# Antibody substitutions at the loop surface of a DUF4397 domain

The surface covered by the binder consists mostly of loops, in which acidic side chains lie beside hydrophobic and aromatic ones. It belongs to a DUF4397 domain-containing protein from Eubacteriales, and the binder is an antibody Fv. All structures and effects on binding described here are a model's estimates, and none has been measured.

Target sequence: MANYSTVYGIVGSVTPFYTTVSDHSCSLLISVNTQTMGQINFVVSPQTFVLEQHTFGQGEPIIGIYDTSVPVPLIYPPQYQAVVLAQNTFGYRAALNYFDEDLLSVDQTMKLNIPSDGSTQVLLVNGQNFAYNPGDHYLFILYMSDSMNPSTEVTPQKIIVFCNSDE

Starting design: VH: EVQLQQSGAELVKPGASVKLSCTASGFTFTRTYMHWVKQRPEQGLEWIGRIQPGAGETKYDPKFQGKATITADTSSNAAYLQLSSLTSEDTAVYFCARGSRLDDYWGQGTLVTVSS VL: DIVLTQSPASLAVSLGQRATISCRASESLVKEEITKLHWYQQKPGQPPKLLIYRGSILASGIPTRFSGSGSRTDFTLTINPVEADDVATYYCQQNFNQTSAFGGGTKLEIK

A model of the two together, with the target as the first chain:
């Protein structure tokens, strides 16, 4: 079972990250200044999901998500492999977790409400609409900070469905 | 508030077909699972099948393949159960239930009586 | 298909005592660390009511004298202490792979 952690901060720098001896890299190192963890670095790889394909620059508010079950290098600043990145101009909160068919998270901290009025976007990672029940998937959710408490329903603005490998 | 309102009791002859309805309100109908459950008099619960209304995608218990057909109409927020080639074994109460909140919301049940 | 075997078929228990109902699945009911086994209570003339979901989680409004336990294939519903209001039929239900099945039911009576 993967465990994910969400980081909120401001982009400090965006630089190439070399994983081979090649002169070219498809990976980036994004430094992030946080209030809770100080300065950290995200490695952004071809496998990183970036919401709306946003291109980050210095000074931008950012949300990053990484897998806490993955060992991290013993270096400073701490370096994490980014699973999800999203621009955070509007001060949203975010999570990546597994939800069952009732839209209850595996850790039971969150229950999702999807209104019939279409106010919640439910999308595939490629940005296309997902018309089915998004449960029984890992979901990236984007929601307002004042609408959440661990025991209550959350009505997110956006849900990104991470489909299973056999779909 | 969530509500599931089922159609009224049916008295039908053997060999006929019947179509039961379940009208939903108070939740996003297209993104849920709508289930049908059979209960014969003084007997246990039998899952018939379910539908995802937006896609029309269904799954059935093998015992009901060919007996039951589940459909949905997203414009009226209704799920339907059609039972064909009725026999006395089909005399039962039929419940609809919302899959994502089974604990909260079952329909009141529809009695179907198959009598010659 | 996953078969649920529920036992006993009927059970008579004195007020204040413990009732134990068993449900066994032919295959594991765990998917992504989520147990897909649930317990229902049904009183005559009423639709079923959820008691326990995901094997052990108490549904809203259900008294703590109801509890669920078990592992992967073997599950137990415990009622302790049994009260008069608990006279009902109890069902286990699985929803693995977005299908479903019920156990055969256990009728609880007061001795």
């Amino acid at each position: 079972m993967a465990n994910y952690s969400t980081v909120y901060g401001i982009v400090g720098s965006v630089t190439p990250f070399y994983t081979t001896v090649s002169d070219h890299s498809c990976s980036l190192l994004i430094s992030v200044n946080t209030q809770t963890m100080g300065q950290i670095n995200f490695v952004v790889s071809p496998q990183t999901f970036v919401l709306e394909q946003h291109t980050f620059g210095q000074g931008e508010p950012i949300i990053g998500i990484y897998d806490t079950s993955v060992p991290v290098p013993l270096i400073y600043p701490p370096q994490y492999q980014a699973v999800v990145l999203a621009q955070n101009t509007f001060g949203y909160r975010a999570a990546l977790n597994y939800f069952d068919e009732d839209l209850l998270s595996v850790d039971q901290t969150m229950k999702l409400n999807i209104p019939s009025d279409g106010s919640t976007q439910v999308l595939l990672v490629n940005g296309q609409n997902f018309a089915y029940n998004p449960g029984d998937h890992y979901l990236f959710i984007l929601y307002m900070s004042d609408s959440m408490n661990p025991s209550t329903e959350v009505t997110p603005q956006k849900i990104i469905v991470f489909c299973n490998s056999d779909e | 508030e969530v509500q599931l309102q089922q159609s009224g009791a049916e008295l039908v002859k053997p060999g006929a077909s019947v179509k039961l309805s379940c009208t939903a309100s108070g939740f996003t109908f297209t993104r849920t699972y709508m289930h049908w459950v059979k209960q014969r008099p003084e007997q246990g619960l039998e899952w018939i099948g379910r539908i995802q209304p937006g896609a029309g995608e269904t799954k059935y218990d093998p015992k009901f393949q060919g007996k039951a057909t589940i459909t949905a109409d997203t414009s009226s927020n209704a799920a339907y159960l059609q039972l064909s080639s009725l026999t006395s074994e089909d005399t039962a109460v039929y419940f609809c239930a919302r899959g994502s909140r089974l604990d909260d919301y079952w329909g009141q049940g529809t009695l179907v009586t198959v009598s010659s | 298909d996953i078969v649920l075997t529920q036992s006993p078929a009927s059970l008579a228990v004195s007020l204040g005592q413990r009732a134990t109902i068993s449900c066994r699945a032919s295959e594991s009911l765990v998917k992504e660390e989520i147990t897909k086994l649930h317990w229902y209570q049904q009183k005559p003339g009423q639709p079923p009511k959820l008691l326990i979901y995901r094997g052990s989680i108490l549904a809203s409004g259900i008294p703590t004298r109801f509890s669920g336990s078990g592992s992967r294939t073997d599950f137990t519903l415990t009622i302790n202490p049994v009260e008069a209001d608990d006279v009902a039929t109890y069902y286990c239900q699985q929803n693995f792979n977005q299908t479903s099945a019920f156990g055969g039911g256990t009728k609880l009576e007061i001795k």

Antibody residues are marked VH or VL and numbered sequentially along each chain; unmarked residues belong to the target. Each mutant is built on, and compared with, the best design so far, called the working design.

## 1. VH R31Y + Y33K + R101Y

Introducing VH R31Y + Y33K + R101Y gives a predicted improvement in binding. In CDR-H1, VH Tyr31 gives up the arginine's hydrogen bonds to the Phe130 and Tyr132 backbone, but still rests on Ile114 and Val122 and adds packing against Tyr132. VH Lys33 keeps the tyrosine's contact with Asn133 and forms a salt bridge to Glu101, which VL Lys36 relinquishes. In CDR-H3, VH Tyr101 packs against Asp102 and hydrogen-bonds to it through the backbone, where arginine hardly reached.

An aromatic ring on hydrophobic residues and a cation beside an acid are both plausible gains, though their shares cannot be separated. All three substitutions enter the working design.

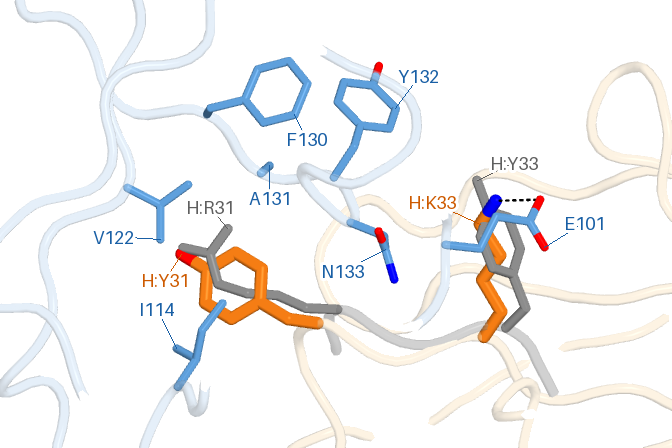
VH R31Y + Y33K near Glu101, Ile114, Val122, Tyr132 and Asn133, with old side chains gray, new ones orange and target residues blue. Here and below, any dashes link polar atoms that lie close in one sampled model; a bond that most other predictions lack is treated as absent in the text.

## 2. VH G54T + Y101P

Given VH G54T + Y101P, the model expects greatly diminished binding. It cannot place the antibody reliably, so the new contacts are unknown. Proline lacks an amide hydrogen and restricts the backbone, which may disturb the bond between VH Tyr101 and Asp102. Threonine might also strain CDR-H2, where VH Gly54 grazes Ala131. Neither is kept.

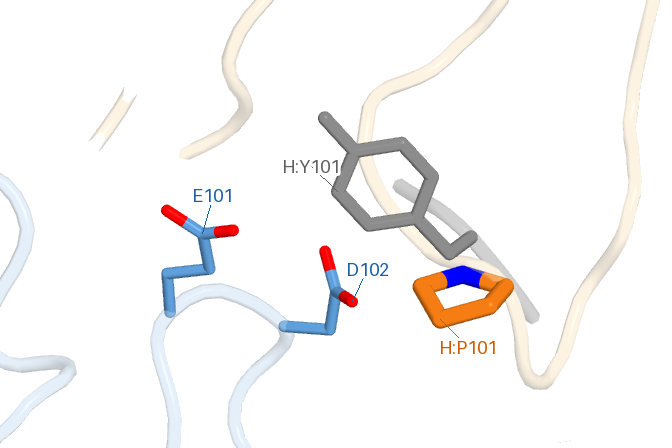
VH Y101P beside Glu101 and Asp102.

## 3. VH T28S + VL Y53F

In mutant VH T28S + VL Y53F, predicted binding is greatly enhanced. VH Thr28 hydrogen-bonds to the backbone of Ile114 and Ser116 and leans on Pro115 and Ser116; the smaller serine instead lies against Ile114, pairing backbone to backbone. The framework residue VL Phe53 packs against Leu104, which the tyrosine only brushes, suggesting that a ring without a hydroxyl suits this nonpolar site.

Elsewhere, VH Ser100 gains hydrogen bonds to Asp102, VH Tyr31 shifts from Tyr132 to Pro134, and VH Leu102 leaves Leu104. Both substitutions are carried forward.

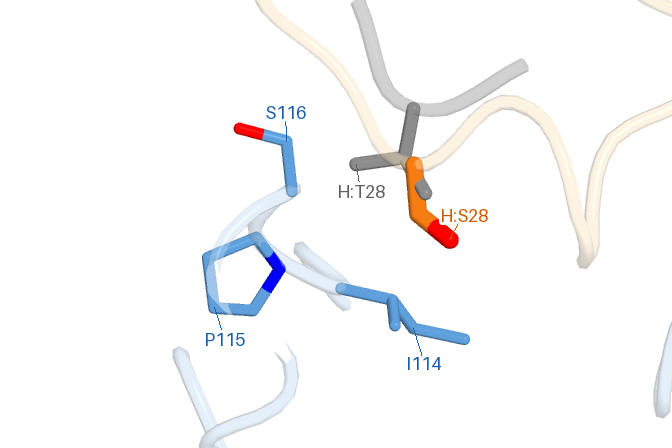
VH T28S beside Ile114, Pro115 and Ser116.

## 4. VH F27Y + VL I34W

Introduce VH F27Y + VL I34W and the result is a steep predicted decline in binding, with no dependable model of the complex. VL Ile34, in CDR-L1, sits against Tyr98, Asp100 and Val106, where tryptophan may be too large. VH Phe27 scarcely meets Ile114 and Ser116, but its added hydroxyl could also be responsible. The working design stands.

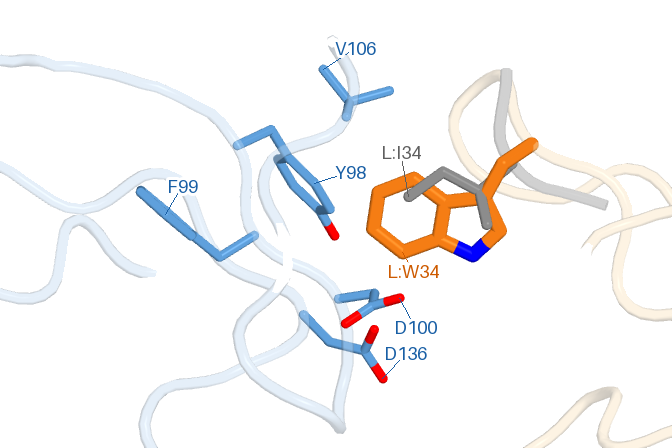
VL I34W among Tyr98, Asp100 and Val106.

## 5. VL K36R + Q98G

Given VL K36R + Q98G, the model expects improved binding. VL Arg36 preserves the lysine's salt bridge to Asp136. In CDR-L3, VL Gln98 only skims Glu101 and Asp136, and glycine remains marginally near Glu101.

These local contacts do little to explain the gain, and the larger changes lie in CDR-H3. VH Leu102 returns to Leu104, and VH Asp103 gains packing and a backbone hydrogen bond with Asp102. Against this, VH Ser100 loses its side-chain bond to Asp102 and VL Ile34 leaves Asp100. Both substitutions join the working design.

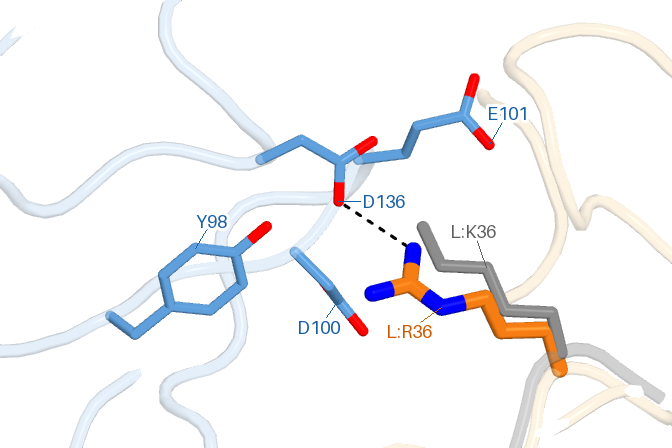
VL K36R near Tyr98, Asp100, Glu101 and Asp136.

## 6. VH Y31I + VL E32D

In mutant VH Y31I + VL E32D, predicted binding is sharply diminished, and the antibody's position becomes uncertain. VH Tyr31 spans Ile114, Val122 and Pro134, a patch that isoleucine may be too short to cover. Aspartate likewise shortens VL Glu32, which rests on Tyr98. Either could account for the loss, and both are discarded.

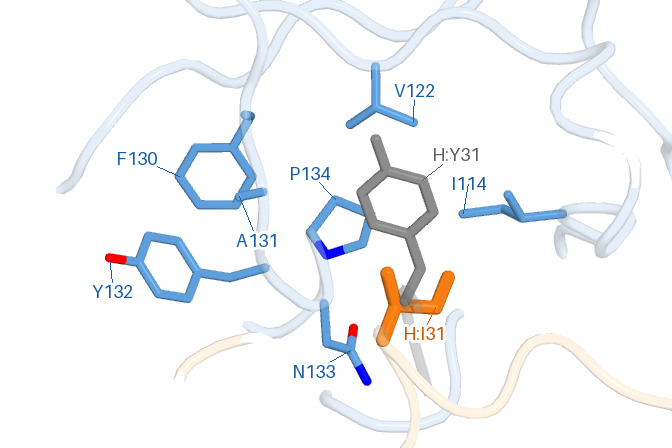
VH Y31I near Ile114, Val122, Asn133 and Pro134.

## 7. VH S100L + VL F53Y

Introducing VH S100L + VL F53Y brings a predicted decline in binding. VH Ser100 hydrogen-bonds to Glu101 and, through its backbone, to Asp102; leucine has no hydroxyl and retains only a faint contact with Asp102. The neighboring VH Tyr101 also loses its backbone bond to Asp102.

Restoring VL Tyr53 loosens the packing on Leu104, consistent with mutant 3, although this position never changes alone. The working design keeps serine and phenylalanine.

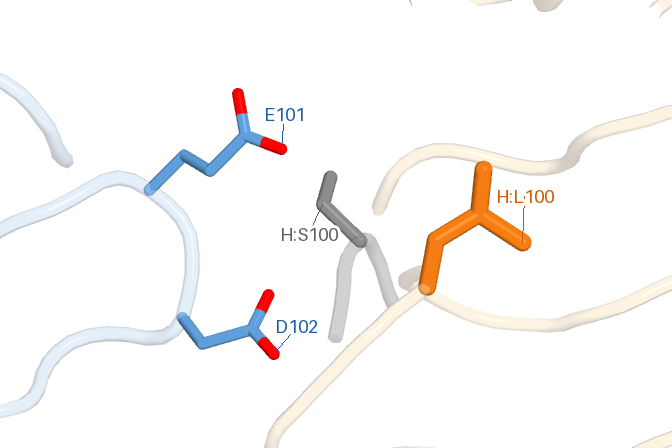
VH S100L beside Glu101 and Asp102.

## 8. VH K33H + Y101K

Given VH K33H + Y101K, the model expects much weaker binding. VH His33, shorter than lysine and mostly neutral, hydrogen-bonds to Asn133 but loses the Glu101 salt bridge. VH Lys101 holds on to Asp102, yet lacks the packing and hydrogen bond that tyrosine makes with Asp100 in the working design, and forms no salt bridge in exchange.

The backbone bonds from VH Ser28 to Ile114 and VH Tyr31 to Asn133 also disappear, suggesting a wider loosening. The mutant is set aside.

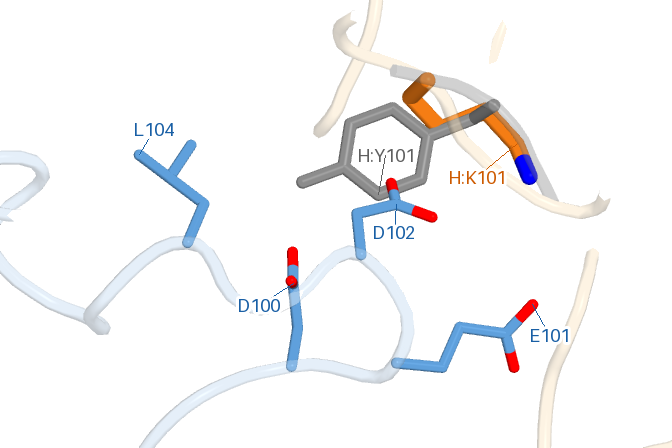
VH Y101K near Asp100, Glu101, Asp102 and Leu104.

## 9. VH T32R + VL I34L

In mutant VH T32R + VL I34L, predicted binding is greatly reduced. Locally, both substitutions add contacts. VH Arg32 forms a salt bridge to Asp102, whereas threonine merely borders Asn133, and VL Leu34 adds Asp100 to its packing on Tyr98 and Val106.

However, VH Asp103 loses its hold on Asp102 and VH Leu102 leaves Lys111. One reading is that a large side chain at VH 32 displaces CDR-H3. Neither substitution is retained.

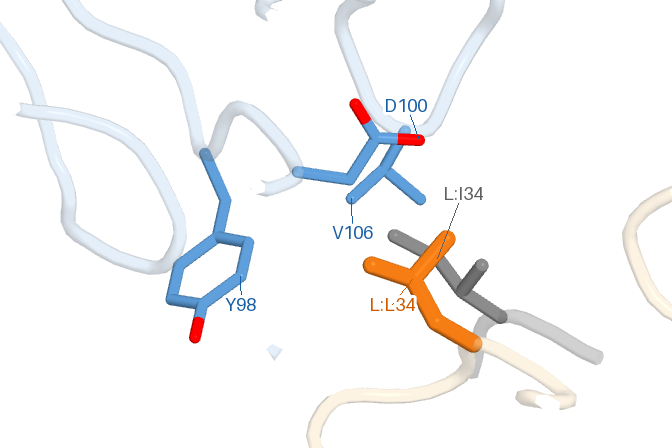
VL I34L among Tyr98, Asp100 and Val106.

## 10. VH F27Y + VL R36N

Introduce VH F27Y + VL R36N and a large decline in binding is predicted, with no trustworthy placement of the antibody. Short, neutral asparagine cannot reproduce the salt bridge from VL Arg36 to Asp136. VH F27Y also appears in mutant 4, however, and could underlie both losses. The working design is unchanged.

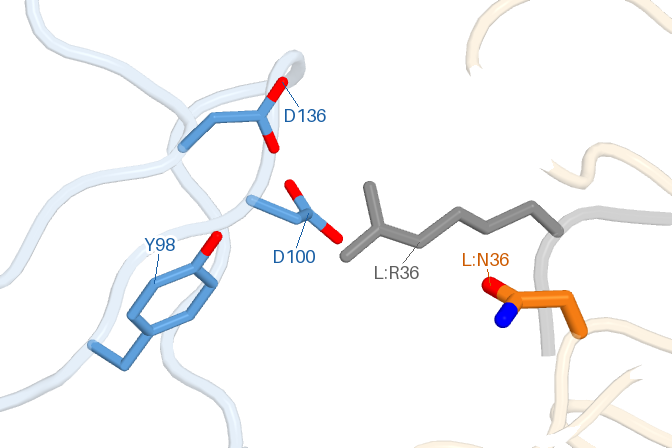
VL R36N near Tyr98, Asp100 and Asp136.

## 11. VH T32L + Y101N

Given VH T32L + Y101N, the model expects far poorer binding. VH Leu32 remains peripheral, just reaching Leu103 and Asn133. VH Asn101 hydrogen-bonds to both Asp100 and Asp102 but lacks the ring's packing on Asp100, while VH Leu102 and VH Asp103 lose their backbone bonds to Asp102.

Polar bonds may be insufficient at VH 101, or bulk at VH 32 may disturb CDR-H3, as proposed for mutant 9. Both substitutions are dropped.

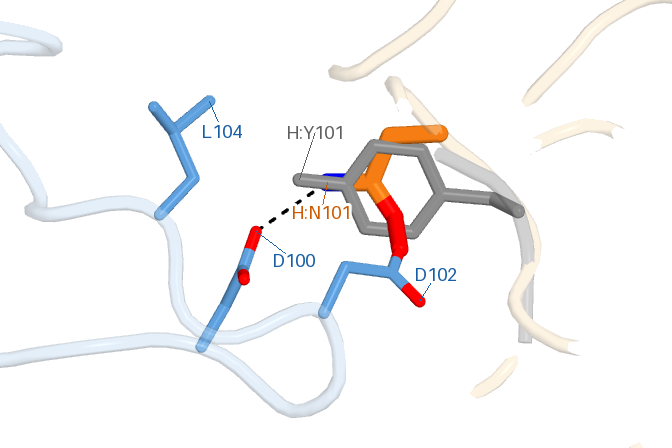
VH Y101N near Asp100, Asp102 and Leu104.

## 12. VH Y31V + S100Y

In mutant VH Y31V + S100Y, predicted binding is severely diminished, and the model settles on no reliable complex. Valine, like isoleucine earlier, probably covers too little of Ile114, Val122 and Pro134. Tyrosine at VH 100 retains a hydroxyl but, like leucine, may be too bulky beside Glu101 and Asp102. Neither is adopted.

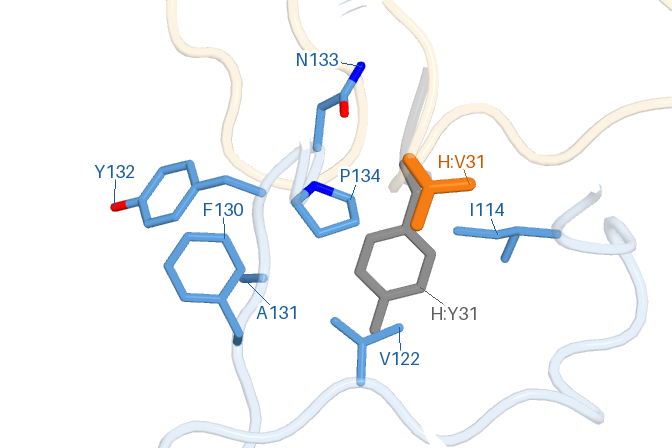
VH Y31V near Ile114, Val122, Asn133 and Pro134.

## 13. VH G54L + VL G98T

Introducing VH G54L + VL G98T gives a large predicted drop in binding. VH Leu54 packs against Ala131 more fully than glycine does, and VL Thr98 stays at the margin of Glu101. Yet VH Ser28 trades its backbone pairing with Ile114 for a side-chain bond, VH Tyr31 moves from Pro134 to Tyr132, and VH Leu102 loses its backbone bond to Asp102.

A side chain at VH 54 may shift the heavy-chain loops, which would also fit mutant 2. Both glycines stay.

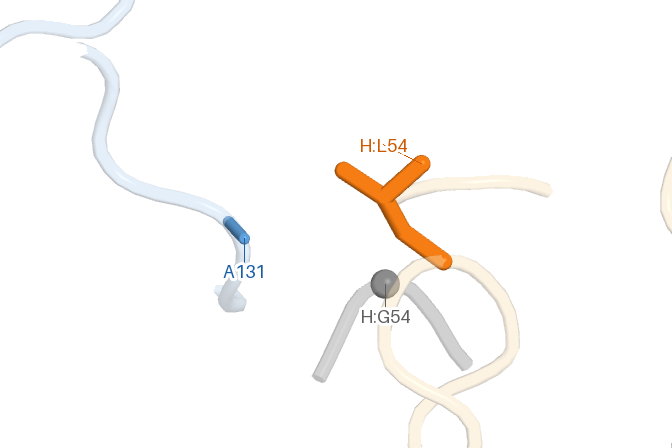
VH G54L beside Ala131.

## 14. VH D103T + VL I34V

Given VH D103T + VL I34V, the model expects greatly weakened binding. VH Asp103 forms a salt bridge to Lys111 and a backbone bond to Asp102, whereas threonine makes no stable contact. These interactions apparently outweigh any repulsion between the neighboring aspartates. VL Val34 keeps the contacts with Tyr98 and Val106, so the heavy-chain substitution is the likelier cause. Neither is kept.

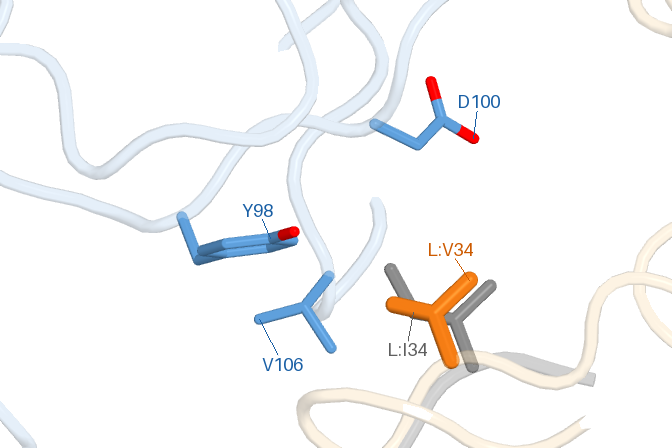
VL I34V among Tyr98, Asp100 and Val106.

## The resulting design and the target's preferences

The best design is mutant 5, carrying VH T28S + R31Y + Y33K + R101Y and VL K36R + Y53F + Q98G. Its interface is modelled with confidence, and its predicted binding far exceeds that of the starting design.

Final design: VH: EVQLQQSGAELVKPGASVKLSCTASGFSFTYTKMHWVKQRPEQGLEWIGRIQPGAGETKYDPKFQGKATITADTSSNAAYLQLSSLTSEDTAVYFCARGSYLDDYWGQGTLVTVSS VL: DIVLTQSPASLAVSLGQRATISCRASESLVKEEITRLHWYQQKPGQPPKLLIFRGSILASGIPTRFSGSGSRTDFTLTINPVEADDVATYYCQQNFNGTSAFGGGTKLEIK

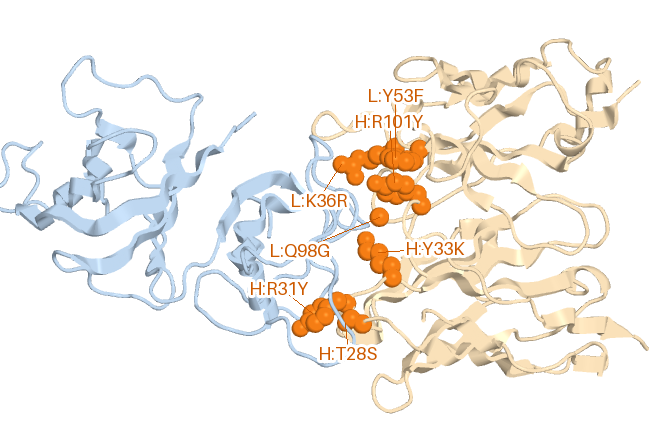
The whole final complex, with the target pale blue, the binder pale orange and side chains that differ from the start as orange spheres.

The predictions favor a CDR-H3 whose backbone grips Asp102, with small, polar VH Ser100 beside Glu101, aromatic VH Tyr101 on Asp100, and acidic VH Asp103 facing Lys111. Around it, they favor long cations at VH 33 and VL 36 for Glu101 and Asp136, while VL Arg54, never varied, pairs with Asp100. The hydrophobic sites appear to suit VH Tyr31 over Ile114, Val122 and Pro134, VL Phe53 on Leu104, and VL Ile34 on Tyr98 and Val106. Small VH Ser28 accompanies backbone pairing with Ile114.

Because substitutions always come in combination, preferences at single positions remain inferences. The predictions disfavor bulk at VH 32, 54 and 100, smaller aliphatic residues at VH 31, tyrosine at VH 27, and removal of the salt bridges. Above all, they disfavor a new local contact that comes at the expense of the backbone hydrogen bonds to Asp102.